The surface this binder covers runs along one helix of a four-helix bundle protein from Terrabacteria group bacterium ANGP1 and spreads onto the neighboring helices and loops. Small side chains line its middle, with larger hydrophobic and charged ones around them.

Target sequence: MESMDLVEQVYQASRTFPRREDFGLTSQMRRAAVSVSANIAEGCGRYHTREFIQFLYTSRGSLFELMTLLDLSARLKYLADTEYMVLREKCEGILAGLSALLRSLEARIR

The starting design, a 66-residue minibinder: DLDADVVRLAARLLIQFAKGYKNEEARRILERLEELVADPELFEKNIEEVKKLARQFAEIVRKEIQ

The predicted pose of the binder on its target:
């Protein structure tokens, strides 16, 4: 599947947001998107399963935040409906992958 | 200890979701990760390098978060 990654897509979509959002919604969305991948990477580099699980939960939290901000951006008309739907679907796919990985790891520590 | 298949899945998720990140150093790390996880035999021999690369990626992107 050759698609633009989530971080790149969030940056591109938010380029046209009003400048008054530079340190508000735009900044928050971009930080949330980067945090999703950063926390997966941090967990991947750990030796202990419990640490990995913590980072993956944090990543999922950032993903929920991003999804909330995408919803808000669409309601405010900063995102076209088609852009919103593409980004939302991408987030839902990532959520499914993260949740499956978390279920697998939780099963290993029981 | 994390087992190898869990680490490989996490690295594939990372690559899938962060591919194309604009920072050139981070991009090169993702390219190396992609190379290592594509072949199960190569991955098994290089698990510690994969973990190290992932830590380096996280460090770079966290420094860029403002």
């Amino acid at each position: 599947m050759e698609s633009m990654d989530l971080v790149e897509q969030v940056y591109q979509a938010s380029r046209t947001f009003p400048r008054r959002e530079d340190f508000g919604l735009t900044s928050q969305m971009r930080r949330a998107a980067v945090s999703v991948s950063a926390n997966i990477a941090e967990g991947c580099g750990r030796y202990h399963t419990r640490e990995f699980i913590q980072f993956l939960y944090t990543s999922r939290g950032s993903l929920f935040e991003l999804m909330t901000l995408l919803d808000l951006s669409a309601r405010l008309k900063y995102l076209a409906d088609t852009e919103y739907m593409v980004l939302r679907e991408k987030c839902e796919g990532i959520l499914a992958g993260l949740s499956a990985l978390l279920r697998s790891l939780e099963a290993r520590i029981r | 200890d994390l087992d190898a298949d869990v680490v490989r899945l996490a690295a594939r998720l990372l690559i899938q979701f962060a591919k194309g990140y604009k920072n050139e150093e981070a991009r090169r790390i993702l390219e190396r990760l992609e190379e290592l996880v594509a072949d199960p035999e190569l991955f098994e021999k290089n698990i510690e390098e994969v973990k190290k690369l992932a830590r380096q990626f996280a460090e770079i992107v966290r420094k860029e978060i403002q």

The binder's first and third helices lie over target residues S37, A38, A41 and C44. Its N-terminal end reaches target F52 and R108, while the far end of helix 1 meets target L6 and I94. All structures and binding outcomes here come from a computer model, not from measurement. Each step makes one mutation in the working design, the best one so far, and is compared with it.

## Step 1: K51R

What happens when K51, in the binder's third helix, becomes arginine?

Result: Predicted affinity rises. The lysine only grazes target C44 and G45, whereas arginine lies against G45 and Y47 and hydrogen bonds to the backbone of R46. Its broad guanidinium group probably suits this loop, offering both a flat face and hydrogen bond donors. Binder E48 also settles against target Y47, though binder D5 loses its salt bridge to target R108. K51R joins the working design.

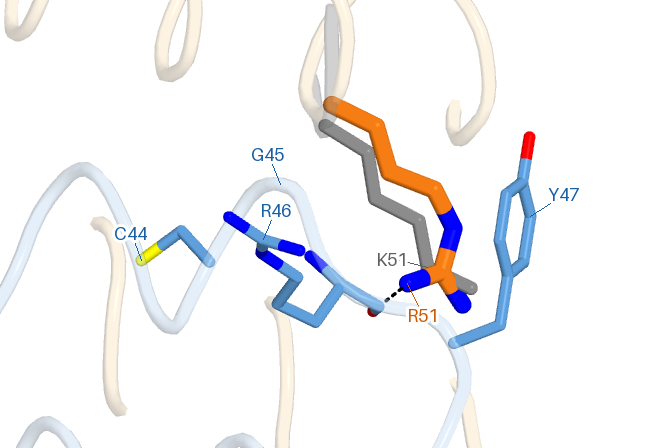
K51R beside target C44, G45, R46 and Y47, with the old side chain in gray, the new one in orange and target residues in blue. Dashes in these pictures mark polar contacts in a single prediction; the discussion ignores those that don't recur across predictions.

## Step 2: L14E

How does glutamate fare in place of L14, in the binder's first helix?

Result: The calculation disfavors it. Leucine rests on target S37 and A41. Glutamate hydrogen bonds to S37 and touches I40, but gives up A41. One hydrogen bond probably cannot repay the cost of moving a charge out of water and into a mostly nonpolar patch. L14 stays.

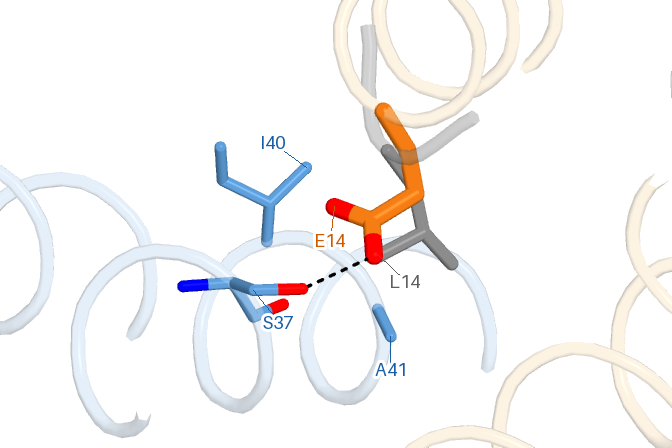
L14E with target S37, I40 and A41.

## Step 3: F57L

Can leucine stand in for F57 in binder helix 3?

Result: By the model, this variant is less likely to bind. Phenylalanine covers target S37 and A41, two small residues that leave room for a broad ring. With leucine the model finds no reliable placement for the binder, so there are no new contacts to interpret. F57 is kept.

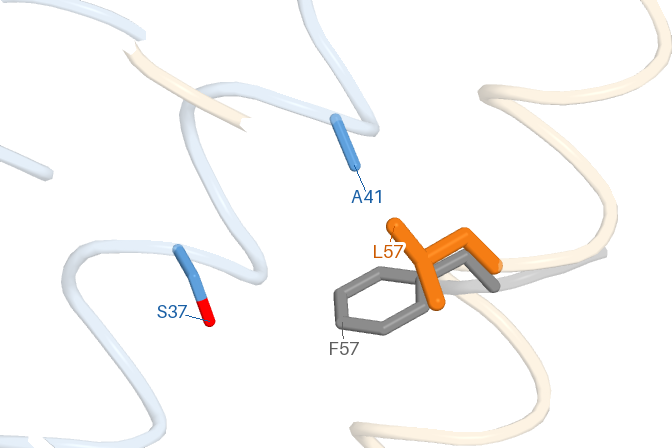
F57L next to target S37 and A41.

## Step 4: F57I

What about isoleucine at the same position?

Result: Predicted affinity falls sharply. The binding arrangement is again uncertain, leaving the size of the drop unexplained. Isoleucine is hydrophobic, but it is smaller than phenylalanine and may be unable to cover target S37 and A41 as the ring does. The working design is unchanged.

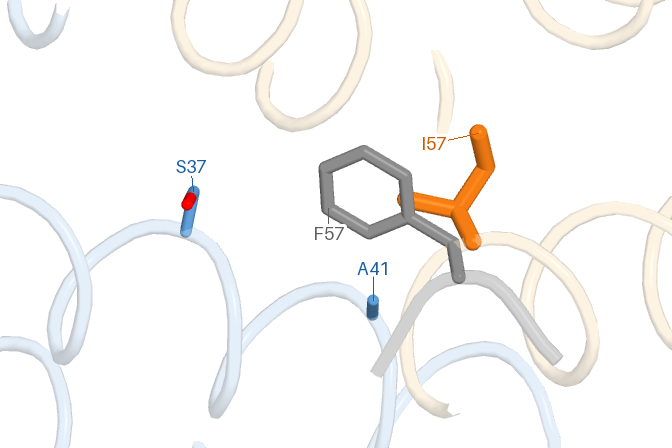
F57I alongside target S37 and A41.

## Step 5: L14I

Does it matter if binder L14 becomes its isomer, isoleucine?

Result: Predicted affinity is lower. The model cannot place this variant with confidence, so what replaces leucine's contacts with target S37 and A41 is unknown. Isoleucine has the same volume but branches closer to the backbone, which suggests that shape matters here as well as hydrophobicity. Leucine remains.

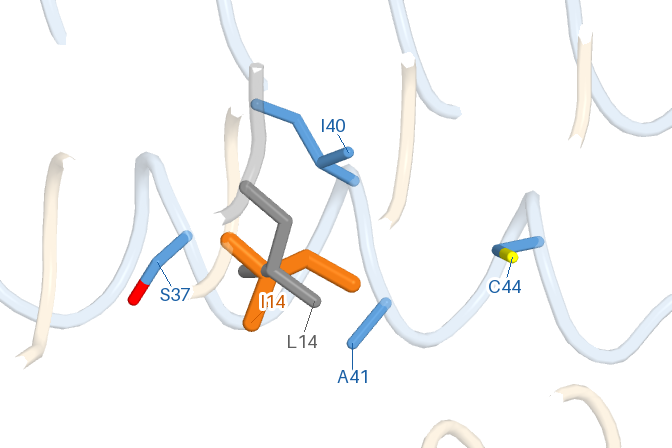
L14I among target S37, I40, A41 and C44.

## Step 6: L14M

How does the model respond to a flexible methionine at binder position 14?

Result: L14M is disfavored by the calculation. Methionine reaches target I40 and A41 but leaves S37, and binder F17 loses its backbone hydrogen bond to target L6. With three different replacements all behind it, leucine appears to have the best shape for seating this part of helix 1, and it is retained.

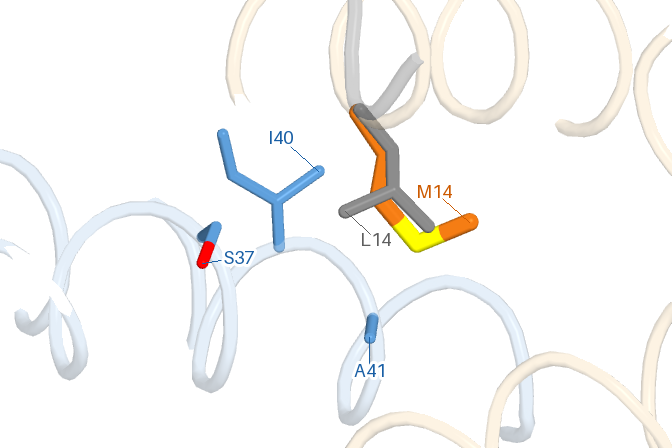
L14M with target S37, I40 and A41.

## Step 7: R62L

What does swapping R62 for leucine do, late in binder helix 3?

Result: Predicted affinity drops. Arginine does three jobs here: it lies against target A38, hydrogen bonds to N39 and forms a salt bridge with E42. Leucine keeps only the A38 contact. The missing polar interactions are the likely cost, and R62 stays.

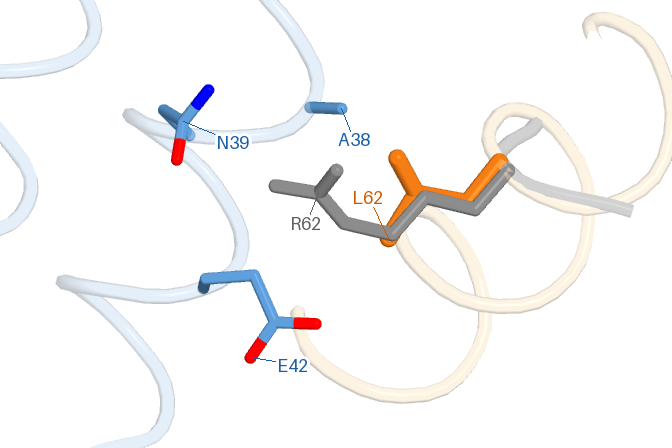
R62L near target A38, N39 and E42.

## Step 8: F17V

What if F17, toward the end of binder helix 1, shrinks to valine?

Result: The calculation strongly favors the change. Phenylalanine touches target V36 and I94 and makes a backbone hydrogen bond with L6. Valine keeps all of these, adds a backbone hydrogen bond with target V7, and also nestles against L6 and S37. The smaller side chain plausibly lets the helix sit closer.

The effects spread along the binder. Its V7 now meets target C44, its L13 meets target I94, and its L2 rests on target Y47 while losing a backbone hydrogen bond to it. F17V is carried forward.

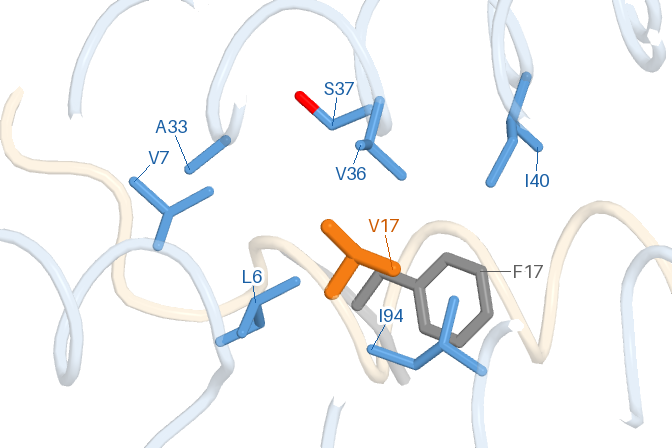
F17V surrounded by target L6, V7, A33, V36, S37, I40 and I94.

## Step 9: I65L

Does leucine differ from isoleucine at position 65, by the binder's C-terminus?

Result: Predicted affinity is about the same. Isoleucine touches target V34, and leucine adds R31 and S35. At this edge of the interface, either shape seems acceptable and the extra contact brings no clear benefit. The working design keeps I65.

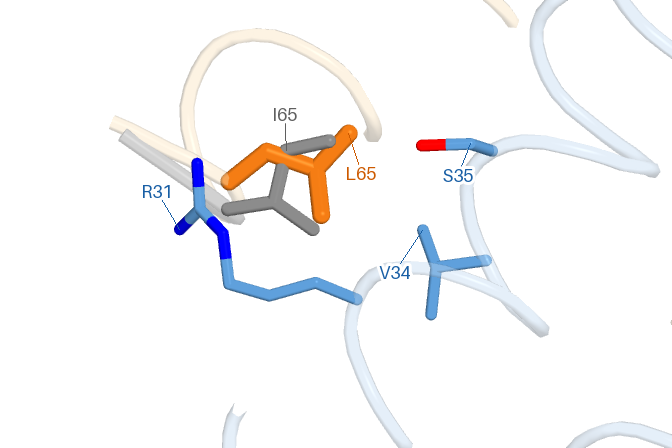
I65L beside target R31, V34 and S35.

## Step 10: A18S

What comes of adding a hydroxyl to A18 in binder helix 1, making it serine?

Result: The variant is much less likely to bind, by the model. Alanine makes only faint contact with target D5, V7 and S37. Serine hydrogen bonds to S37 and binder K19 gains contact with target D5, but binder V7 comes away from target C44. These changes do not readily explain so large a loss, though the hydroxyl may be costly to bury in a tight space. A18 is kept.

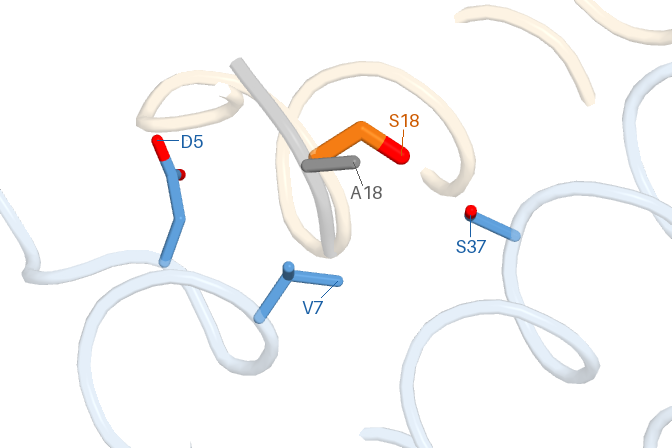
A18S with target D5, V7 and S37.

## Step 11: V6E

How does glutamate do in place of V6, early in binder helix 1?

Result: Predicted affinity is higher. Valine rests on target L105. Glutamate preserves that contact, lies against R108 and forms a salt bridge with it. The position seems to suit a side chain with a nonpolar stem and an acidic tip.

Elsewhere, binder D1 gains hydrogen bonds to target T49, and binder Q16 meets target I94. Binder D3 loses its own salt bridge to R108, and binder L13 leaves target I40 and I94. V6E enters the working design.

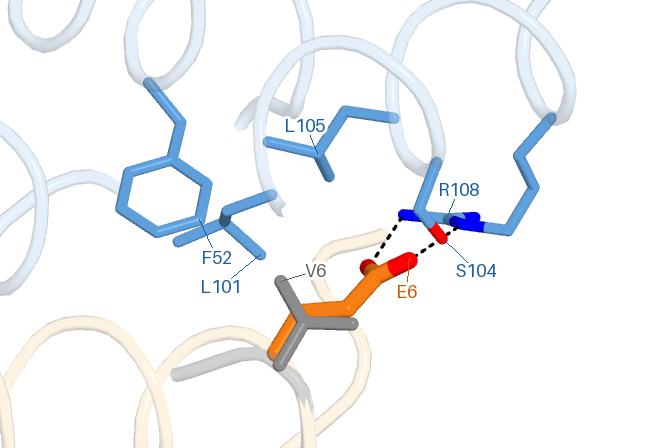
V6E near target F52, L101, S104, L105 and R108.

## Step 12: F57V

What happens with valine at binder position 57?

Result: Predicted affinity falls. Valine touches target A41 but no longer reaches S37. Binder A54 loses A41 and binder Q16 loses target I94, while binder A58 and R55 pick up target A41 and G45, respectively. All three aliphatic replacements trail phenylalanine, consistent with this shallow patch needing the ring's breadth. F57 remains.

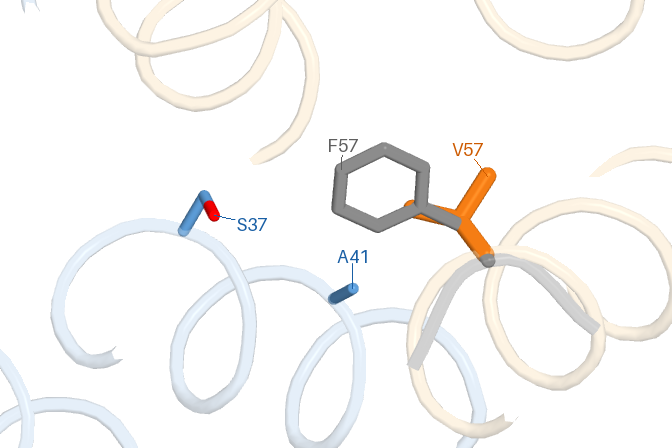
F57V over target S37 and A41.

## Step 13: D1E

Does lengthening the binder's first residue from aspartate to glutamate matter?

Result: The calculation shows no real preference. Aspartate hydrogen bonds to the side chain and backbone of target T49. Glutamate instead makes a backbone hydrogen bond with target R108, and binder Q16 slips off target I94. A mobile chain end can probably trade one partner for another at little cost. D1 stays.

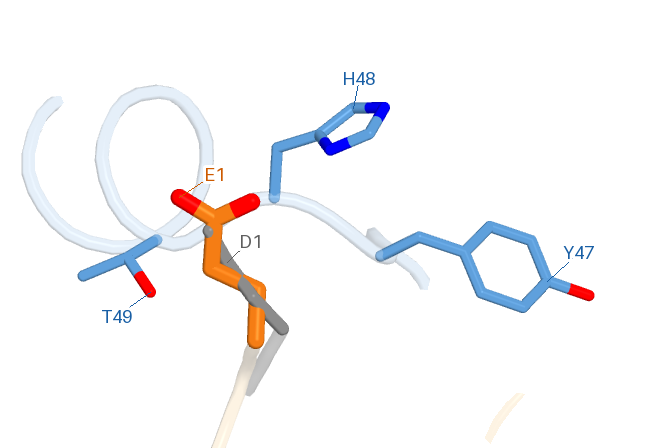
D1E with target Y47, H48 and T49.

## Step 14: A58R

What follows when A58, in binder helix 3, grows into arginine?

Result: The model rates binding as less likely. Alanine sits against target E42. Arginine forms a salt bridge with it and also covers A38, but binder R62 loses its A38 contact and its hydrogen bond to target N39. Binder D1 also loses a hydrogen bond, while binder R55 gains contact with target G45. The new arginine appears to compete with R62, one helical turn away, so A58 is retained.

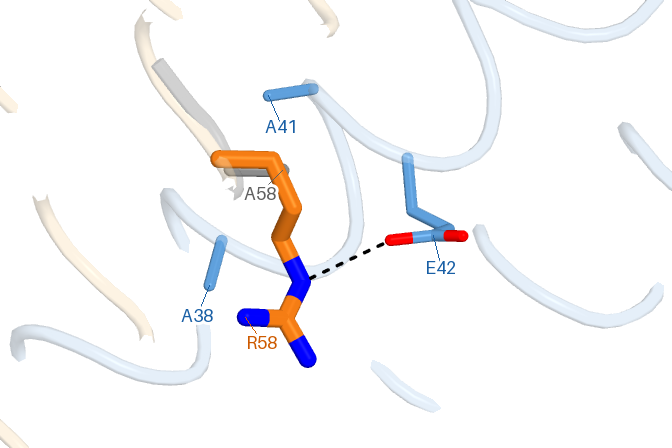
A58R beside target A38, A41 and E42.

## Step 15: A54R

And arginine in place of A54, a turn earlier in the same helix?

Result: Predicted affinity is far lower. Alanine fits against target A41 and C44. Arginine stays on C44 and hydrogen bonds to its backbone, but loses A41, and the whole binder shifts. Binder L2 leaves target Y47 and T49, while binder E6 and L9 find target S104 and A100, respectively. There is probably too little room for a long side chain where the helices approach so closely. The working design keeps A54.

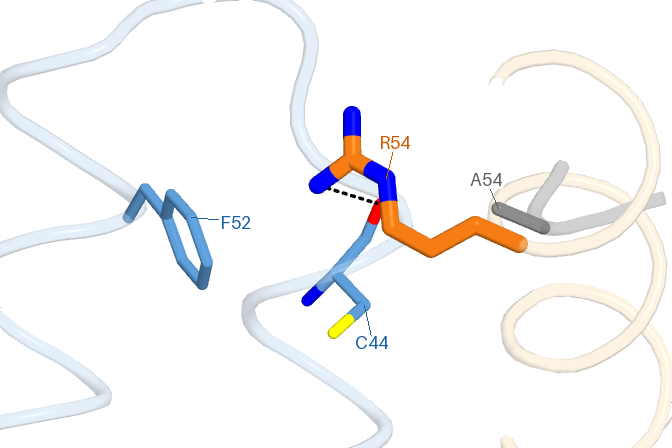
A54R with target C44 and F52, the old binder laid onto the new pose.

## Step 16: Y21N

What if Y21, in the loop after binder helix 1, becomes asparagine?

Result: Predicted affinity hardly moves. Tyrosine leans on target V7, whereas asparagine just brushes target D5. Binder D1 also loses its hydrogen bond to the backbone of target T49. Unlike the ring at position 57, this peripheral one seems to contribute little. With no gain, Y21 stays.

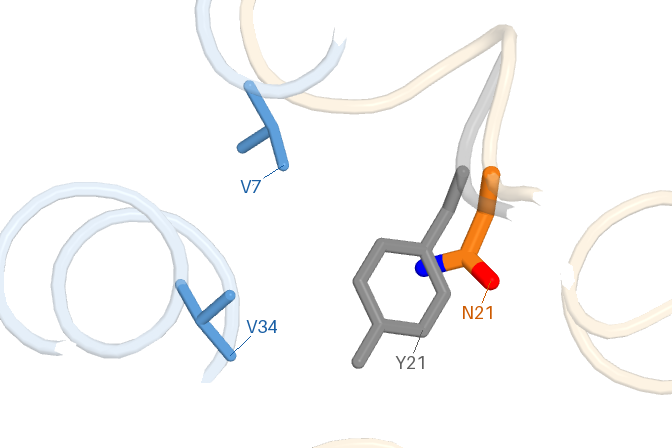
Y21N near target V7 and V34.

## Step 17: A10N

How does asparagine fare in place of A10, in the middle of binder helix 1?

Result: It is heavily disfavored by the calculation. Alanine touches target F52. Asparagine adds C44, L101 and a hydrogen bond to the backbone of I40, and binder E6 and L13 gain contacts too. However, binder V7 loses target C44, and binder D1 loses both hydrogen bonds to target T49. A larger, polar group in this hydrophobic pocket probably unsettles the start of the helix. A10 is kept.

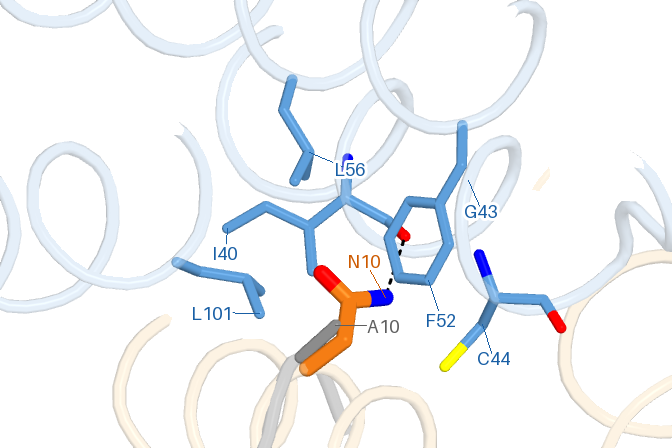
A10N among target I40, G43, C44, F52, L56 and L101.

## What this target wants

The best design combines K51R, F17V and V6E. Its predicted affinity is far higher than the starting design's, and the model is confident in its interface.

Final sequence: DLDADEVRLAARLLIQVAKGYKNEEARRILERLEELVADPELFEKNIEEVRKLARQFAEIVRKEIQ

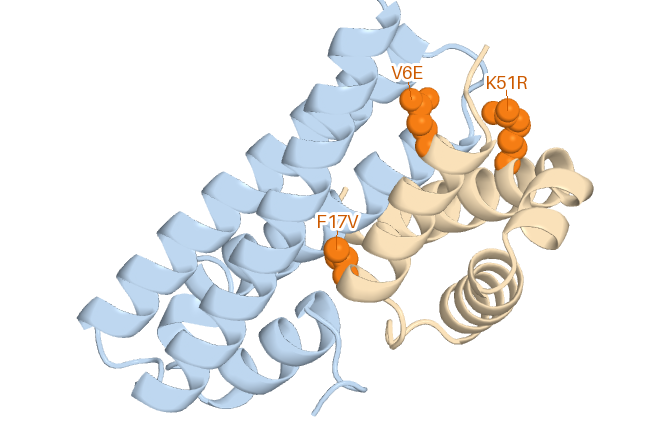
The final complex, with the target in pale blue, the binder in pale orange and the side chains that differ from the start as orange spheres.

At the center, the predictions favor closely fitted nonpolar side chains. Binder L14 and F57 cover target S37 and A41, and every replacement tried for either lowers predicted affinity. Binder V17 suits the pocket by target L6, V36 and I94 much better than a ring does. Alanine is preferred at binder positions 10, 18, 54 and 58, where there seems to be little spare room.

Around that center, the predictions favor long, charged side chains with partners in reach: binder E6 for target R108, binder R51 for the target loop at R46 and Y47, and binder R62 for target N39 and E42. Binder positions 1, 21 and 65 tolerate the substitutions tried.

The changes to avoid, by the model, are polar groups in the tightly packed middle, bulk in place of those alanines, and the loss of the F57 ring or of R62's polar tip. L14E, A18S, A58R, A54R and A10N each gain a hydrogen bond or salt bridge and still lower predicted affinity, so a new polar contact is worth seeking only where the surrounding fit can accommodate it.